# Substitutions in a minibinder against a bacterial DUF523 domain-containing protein

The target was a bacterial DUF523 domain-containing protein.

Target sequence: MKDRIKIGVSACLLGEKVRYDGGHRLNPSLKENLEGFVDWVPVCPEVECGLPVPREPMHLVPGPETPRLVTLVTGVDHTSRILQWAKKKLPELELEKLCGFIFKCRSPSCGVRDVSIESASGTVQTAGAGLFARAFMEHFPSLPVEDEEGLKDPLLRGNFIYRLWSSG

Starting binder sequence: MTEEDRKRIRKMYFDLLDLVEEILRKHGLERFIYQVNEMRKYLEKPNPSFSMVALVAKALAEQVDVILEDEEFRRMYEDILRAIKEAQ

Co-folded model of the target and the binder:
């Protein structure tokens, strides 16, 4: 019987080349601190919702009900695309029986907190989570979430691990 | 993982947790013993996740330097990790 626990993770943190520029954000401390204990469930909302690699970078802008996910230069709004994908993906993730999720910080899709929102005037403010991270947390309100920056802090890492234990 | 492996690893964990409690009491850190007791209670369940206990024990050691710095703790912890890996 398998003794490893399942944790969702933004795919780029495992070294998958899924970022807009074709790069990754491999995080060695995930490997050093968690790899031996964890069966990772990688997710890249931007690729999985149908966007290519490479692709135009995106950001959040203000919207009437929710921030909008738009391309930086051409202004193409991908909000409906990613939210419709999430609506299908989140039930699929229920079947994985995740104990928690580790998101890529500052991502307009995956950021857990303080993601930047830029208005047309260039005014920047921080607000909440990226579109997928928000949908995930609403769908799984009891699952612990953290980002790779939080996991560098022993107090935040310990809190995340204790919460994994409660959800597992 | 066989039932014999489970019994052996559980005993190794109980021995580790006894050491952790001893370290905590020696240094006046009794406020952390509730976590040790929670891990003992969890290990008494029919099918505990040994990987989960490993993560929780490591998190406690990282919060309480005297545990992490103890050479006997580190040796016993590594022995447990090896036993889990070999039993998989």
């Amino acid at each position: 019987m398998k003794d490893r626990i399942k944790i969702g993770v933004s795919a780029c943190l495992l070294g998958e080349k899924v970022r807009y520029d074709g790069g990754h954000r491999l995080n060695p401390s995930l490997k050093e601190n968690l790899e031996g204990f964890v069966d990772w469930v990688p997710v890249c909302p931007e690729v999985e919702c149908g966007l290519p690699v490479p692709r135009e970078p995106m950001h959040l802008v203000p919207g009437p009900e929710t921030p909008r996910l738009v391309t930086l230069v051409t202004g193409v709004d991908h909000t409906s695309r990613i939210l419709q994908w999430a609506k299908k993906k989140l039930p699929e993730l229920e079947l994985e029986k995740l104990c928690g999720f580790i998101f890529k910080c500052r991502s307009p899709s995956c950021g857990v907190r303080d993601v930047s929102i830029e208005s047309a005037s260039g005014t920047v403010q921080t607000a909440g989570a990226g579109l997928f991270a928000r949908a995930f947390m609403e769908h799984f309100p009891s699952l612990p979430v953290e980002d790779e920056e939080g996991l560098k802090d022993p107090l935040l890492r310990g809190n995340f691990i204790y919460r994994l234990w409660s959800s597992g | 993982m066989t039932e014999e492996d489970r019994k052996r690893i559980r005993k190794m964990y109980f021995d580790l947790l006894d050491l952790v409690e001893e370290i905590l009491r020696k240094h006046g850190l009794e406020r952390f013993i509730y976590q040790v007791n929670e891990m003992r209670k969890y290990l008494e369940k029919p099918n505990p996740s040994f990987s989960m206990v490993a993560l929780v024990a490591k998190a406690l050691a990282e919060q309480v330097d005297v545990i992490l710095e103890d050479e006997e703790f580190r040796r016993m912890y590594e022995d447990i990790l090896r036993a889990i890996k070999e039993a998989q």

All structures and binding effects here were computed rather than measured, and may be mistaken.

## F50R

Against the target, the F50R design was predicted to perform far worse than its parent, the starting binder. Phe50, in binder helix 3, had hydrogen-bonded to target Asp3 through its backbone, and with arginine the complex could not be modelled reliably. Arginine offers the same backbone, so that contact did not explain the loss.

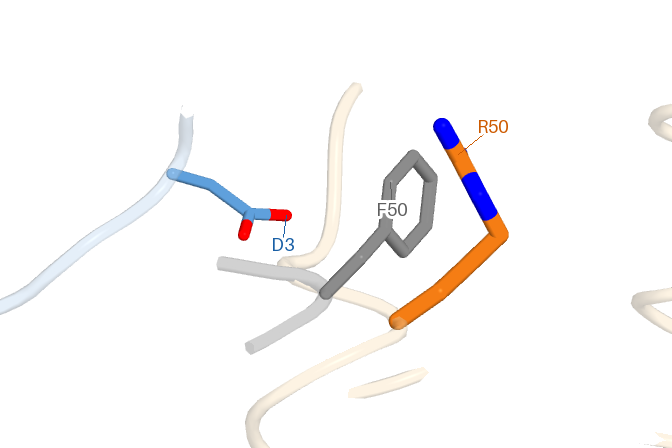
F50R beside target Asp3, with the old side chain in gray, the new one in orange and the target in blue. Dashes in these pictures mark polar contacts in a single prediction; the discussion ignores those that don't recur across predictions.

## Y42D

The next design, Y42D, was computed to be about as tight a binder as the parent. Tyr42 in binder helix 2 had rested against target Trp165. Aspartate kept that contact and added a hydrogen bond to the tryptophan, perhaps offsetting the loss of the ring. The parent stayed unchanged.

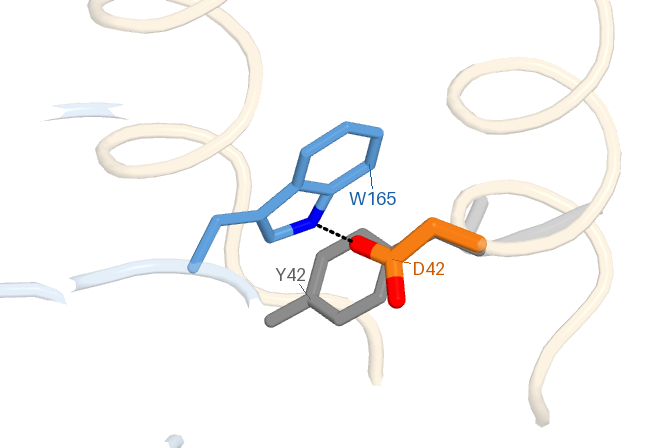
Y42D beside target Trp165.

## L29K

After L29K, the modelled binder held the target about as tightly as the parent did. Neither leucine nor lysine made a lasting target contact from this binder loop, which probably explained why the added charge mattered so little.

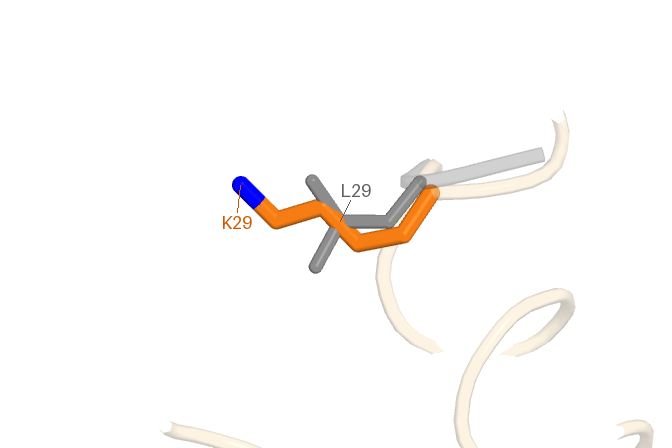
L29K, with no target residue near enough to draw.

## M52V

The M52V design performed worse than the parent in the prediction. Met52 had reached from binder helix 3 to target Ile5, Leu164 and Trp165, whereas the valine design found no dependable placement. A short, branched side chain probably could not follow this hydrophobic patch as flexible methionine had.

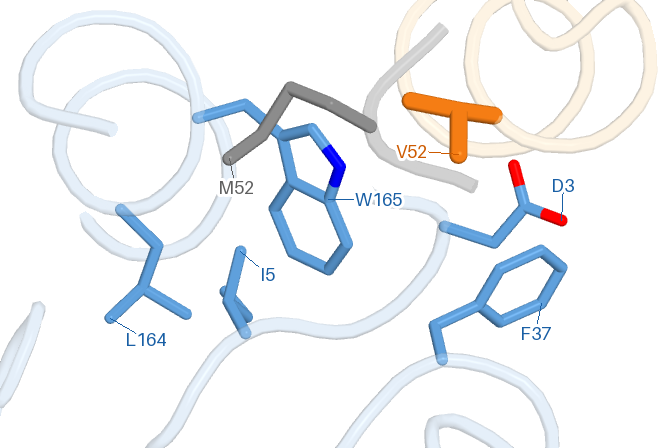
M52V among target Asp3, Ile5, Phe37, Leu164 and Trp165.

## Q63R

With Q63R, the predicted affinity was about that of the parent. Gln63 in binder helix 3 had hydrogen-bonded to target Tyr162, while arginine only grazed target Leu155. That hydrogen bond therefore seemed dispensable, although arginine brought no advantage and was not kept.

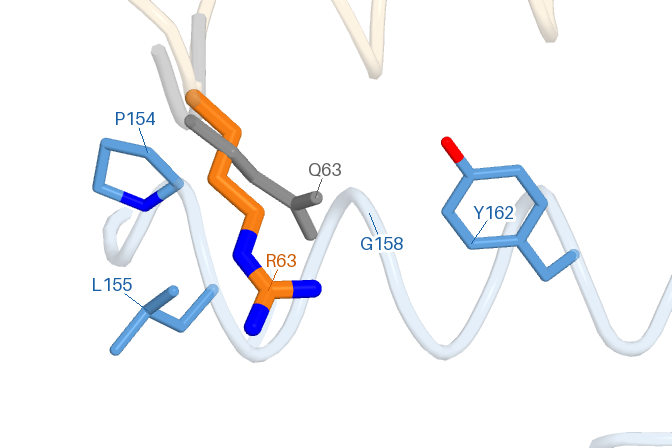
Q63R near target Pro154, Leu155, Gly158 and Tyr162.

## M1I

After M1I, the binder was expected to hold on about as tightly as the parent. Its N-terminal residue merely brushed the target's own Met1, whether as methionine or isoleucine, so there appeared to be little to gain or lose.

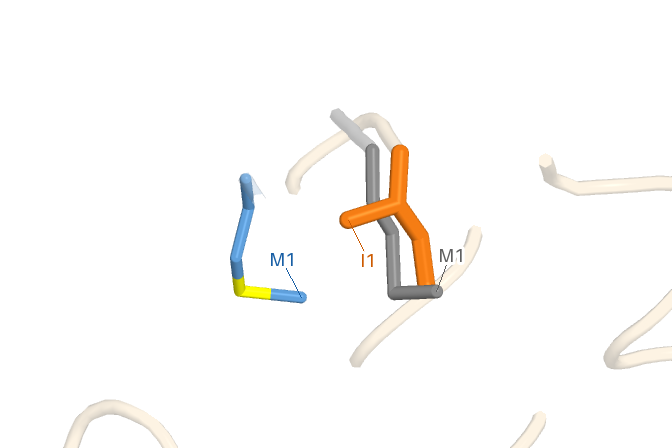
The binder's M1I substitution beside target Met1.

## Q35L

Against the target, the Q35L design was predicted to perform far better than the parent. Gln35 in binder helix 2 had both lain against target Tyr162 and hydrogen-bonded to it, and leucine kept only the packing. Tyr162 also gained a hydrogen bond with the backbone of binder Leu60 and contact with binder Gln63, while binder Ser51 lost a hydrogen bond to the backbone of target Asp3.

Leucine costs less to bury than an amide, and it may have suited the aromatic ring while freeing the tyrosine hydroxyl for another partner. This design became the parent.

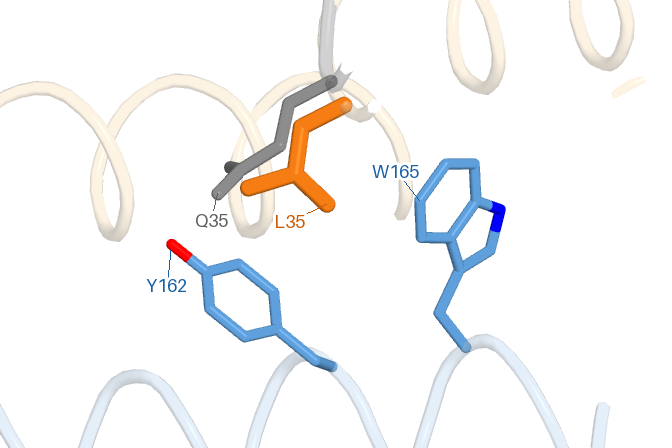
Q35L beside target Tyr162 and Trp165.

## L81V

Adding L81V gave a tighter predicted binder than the Q35L parent. Both side chains met target Phe37 from binder helix 5. The contacts changed instead at binder Ser51, which regained its hydrogen bond to the backbone of target Asp3 and settled against target Ile5. The smaller valine may have let this end of the binder sit closer. It was carried forward with Q35L.

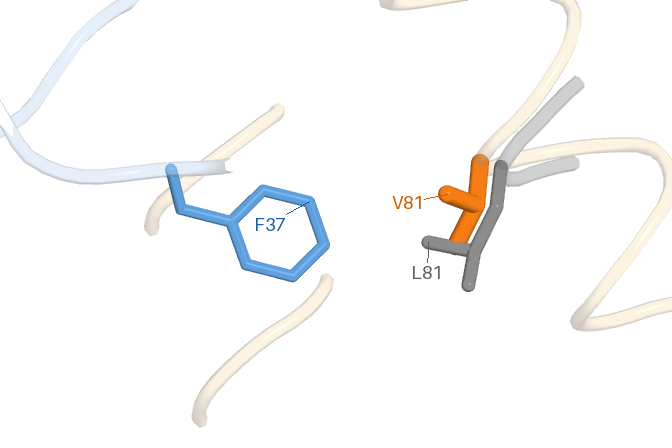
L81V beside target Phe37.

## V20I

After V20I, the computed hold on the target was about as tight as the parent's. Neither residue engaged the target steadily from binder helix 1. Binder Ser51 lost its contact with target Ile5, apparently at little cost, and Val20 stayed.

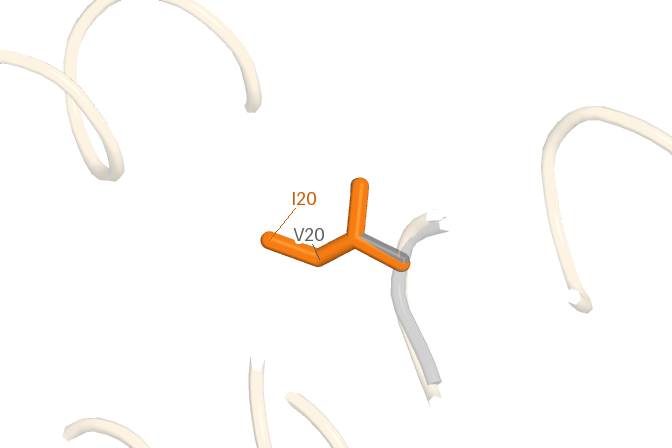
V20I, with no target residue within drawing range.

## E62D

The E62D design outperformed the parent in the prediction. Glu62 in binder helix 3 had formed a salt bridge with target Arg157, and aspartate preserved it with one methylene fewer. Next door, binder Gln63 gave up its hydrogen bond and packing with target Tyr162 and came to lie against target Pro154. The shorter acid may have held the charge pair with less loss of freedom, or helped its neighbour shift. The parent now carried Q35L/E62D/L81V.

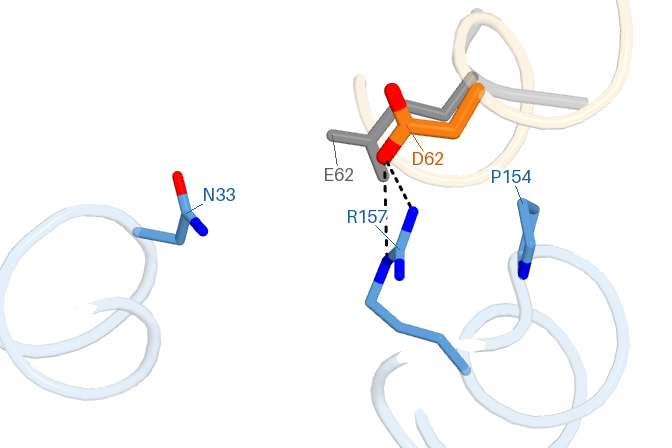
E62D near target Asn33, Pro154 and Arg157.

## E38R

E38R came next and was computed to be a far looser binder than the parent. Glu38 in binder helix 2 had leaned on target Trp165, and the arginine design gave no trustworthy complex. Reversed charge or extra length could have disturbed the residues around the tryptophan, but there were no new contacts from which to judge.

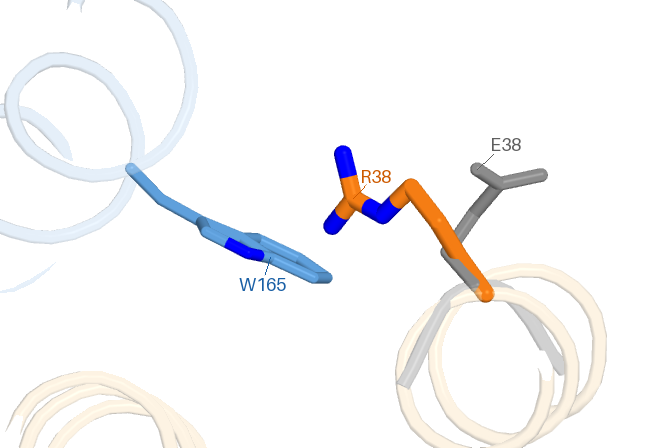
E38R laid onto the parent's pose, beside target Trp165.

## Q63S

After Q63S, the modelled binder held on far more loosely than the parent. By then, binder Gln63 lay against target Pro154 and hydrogen-bonded to its backbone, whereas serine scarcely reached the proline. Binder Ser51 also lost a hydrogen bond to target Asp3, while binder Gln88 gained one to that residue's backbone. Since arginine had been tolerated in an earlier parent, serine's small size seemed the likely problem.

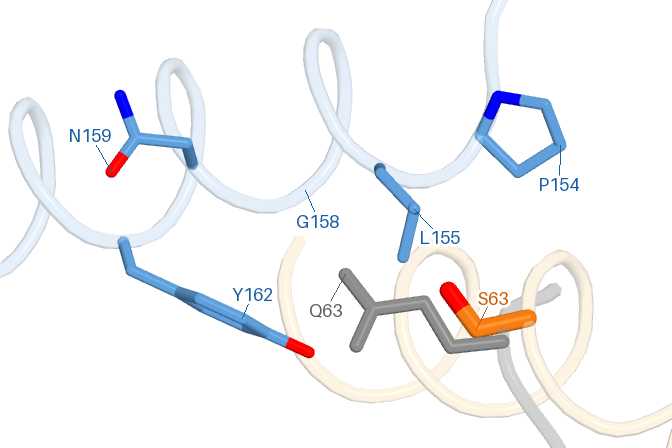
Q63S near target Pro154, Leu155, Gly158, Asn159 and Tyr162.

## D62Y

Against the target, the D62Y design was predicted to fare far worse than the parent. The salt bridge from binder Asp62 to target Arg157 gave way to a glancing contact with the tyrosine. Both acids tried here had paired with the arginine, which suggested that a bulky neutral ring could not stand in for the negative charge.

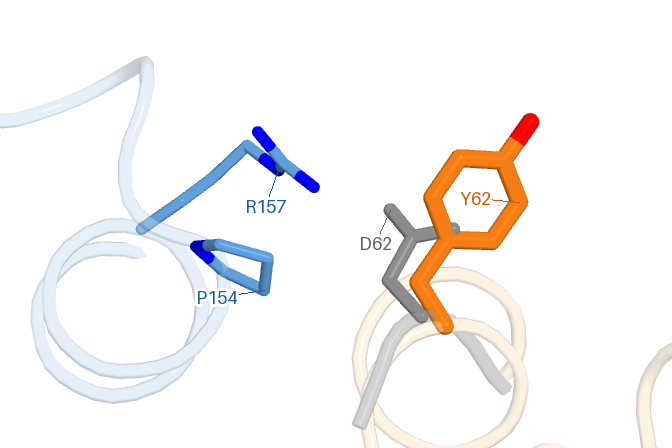
D62Y beside target Pro154 and Arg157.

## Q88N

With Q88N, the computed binding was about as tight as the parent's. The binder's C-terminal glutamine had touched and hydrogen-bonded to target Arg4, and the shorter asparagine bonded to the backbone of target Asp3 instead. Binder Ser51 lost a hydrogen bond to Asp3, and binder Gln63 gained one to target Tyr162. These polar exchanges seemed to balance, and Gln88 stayed.

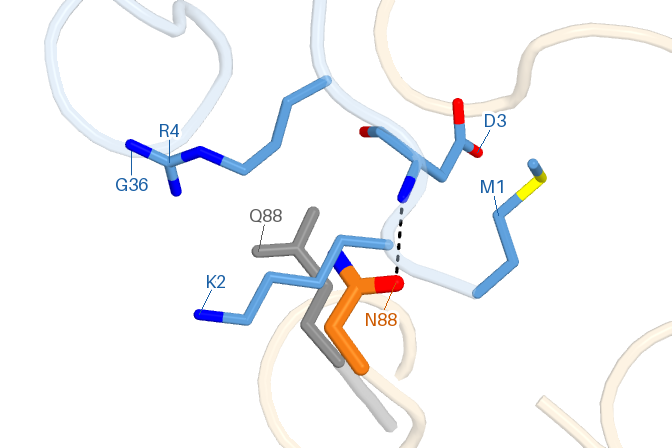
Q88N near target Met1, Lys2, Asp3, Arg4 and Gly36.

## L35Y

After L35Y, the binder was expected to grip the target about as well as the parent. Binder Leu35 had by then been touching target Tyr162 and Trp165, while tyrosine met only Tyr162. Binder Gln63 moved its hydrogen bond from target Pro154 to Tyr162, and binder Ser51 lost one to the backbone of target Asp3. Tyrosine's matching leucine suggested that nonpolar surface mattered more here than exact shape. Leucine was retained.

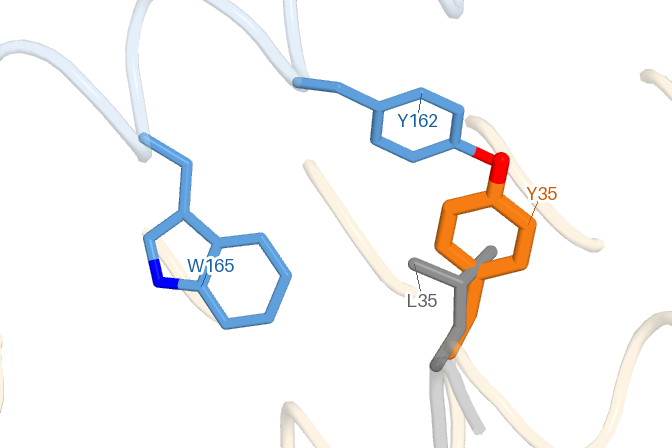
L35Y beside target Tyr162 and Trp165.

## M52F

The M52F design performed far worse than the parent in the prediction. Phenylalanine kept methionine's contacts with target Ile5, Leu164 and Trp165 and also reached target Cys99, while binder Leu60 and Gln63 gained contacts with target Tyr162. However, binder Glu38 came away from Trp165, and binder Ser51 lost a hydrogen bond to the backbone of target Asp3.

The rigid ring may have fitted only by shifting its neighbours. With valine also having lost ground, the site seemed to favor methionine's combination of reach and flexibility.

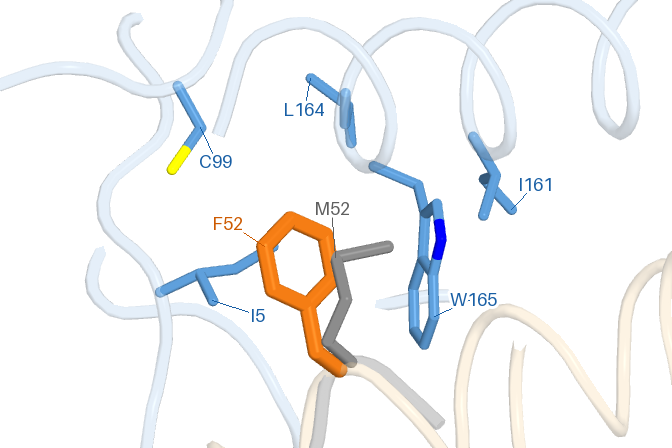
M52F among target Ile5, Cys99, Ile161, Leu164 and Trp165.

## V56I

V56I yielded a binder predicted to be about as tight as the parent. From binder helix 3, isoleucine sat against target Tyr162 and Trp165 just as valine had. Binder Ser51 lost a hydrogen bond to the backbone of target Asp3, and binder Leu55 lost touch with target Ile5. The extra carbon appeared tolerable but gave no net benefit.

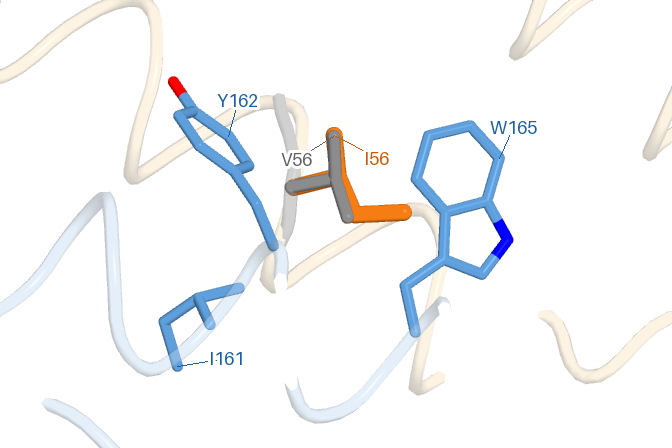
V56I beside target Ile161, Tyr162 and Trp165.

## Q63I

After Q63I, the modelled binder held on about as tightly as the parent. Isoleucine lacked glutamine's hydrogen bond to the backbone of target Pro154, but nestled against both that proline and target Leu155. Binder Ser51 lost a hydrogen bond to target Asp3, and binder Val56 and Ala59 lost contact with target Tyr162. Taken with arginine and serine, this suggested that position 63 needed sufficient bulk more than a particular hydrogen bond. Glutamine was kept.

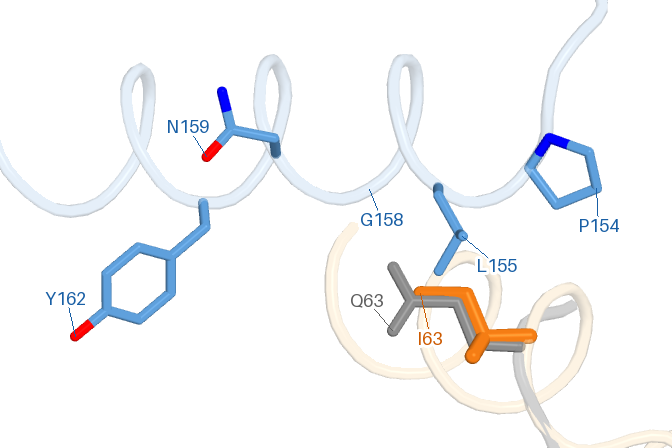
Q63I near target Pro154, Leu155, Gly158, Asn159 and Tyr162.

## Q35L/E62D/L81V

The best design overall carried Q35L/E62D/L81V. It was predicted to bind far better than the starting binder, and its interface was modelled with confidence.

Final binder sequence: MTEEDRKRIRKMYFDLLDLVEEILRKHGLERFIYLVNEMRKYLEKPNPSFSMVALVAKALADQVDVILEDEEFRRMYEDIVRAIKEAQ

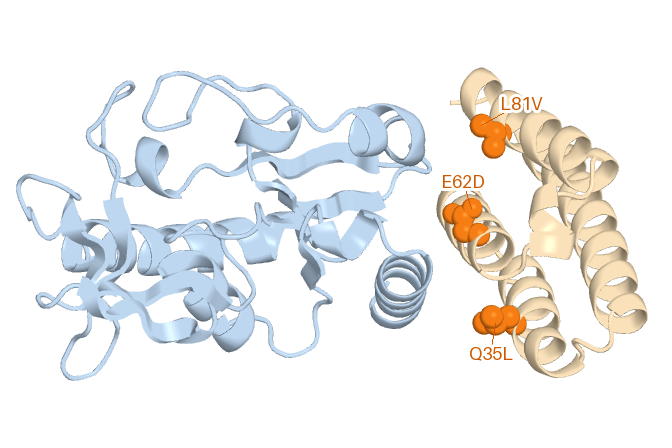
The final complex, with the target in pale blue, the binder in pale orange and the Q35L/E62D/L81V side chains as orange spheres.

The predictions favored a largely hydrophobic face on binder helices 2 and 3. Binder Leu35, Glu38, Met39, Tyr42, Val56 and Ala59 gathered around target Tyr162 and Trp165, with leucine or tyrosine suiting position 35. Binder Met52 reached target Ile5, Leu164 and Trp165, while binder Ala54, Leu55 and Val81 covered target Phe37, with valine preferred to leucine at 81.

Among the polar contacts, the predictions favored an acid at binder position 62, preferably aspartate, facing target Arg157. Binder Ser51 and the backbone of Phe50 hydrogen-bonded to target Asp3, and glutamine or isoleucine at binder position 63 supplied enough bulk to meet target Pro154.

The substitutions to avoid in the binder, by these predictions, were arginine at 38 or 50, valine or phenylalanine at 52, tyrosine at 62 and serine at 63. Those tried at the termini or away from the target made little computed difference.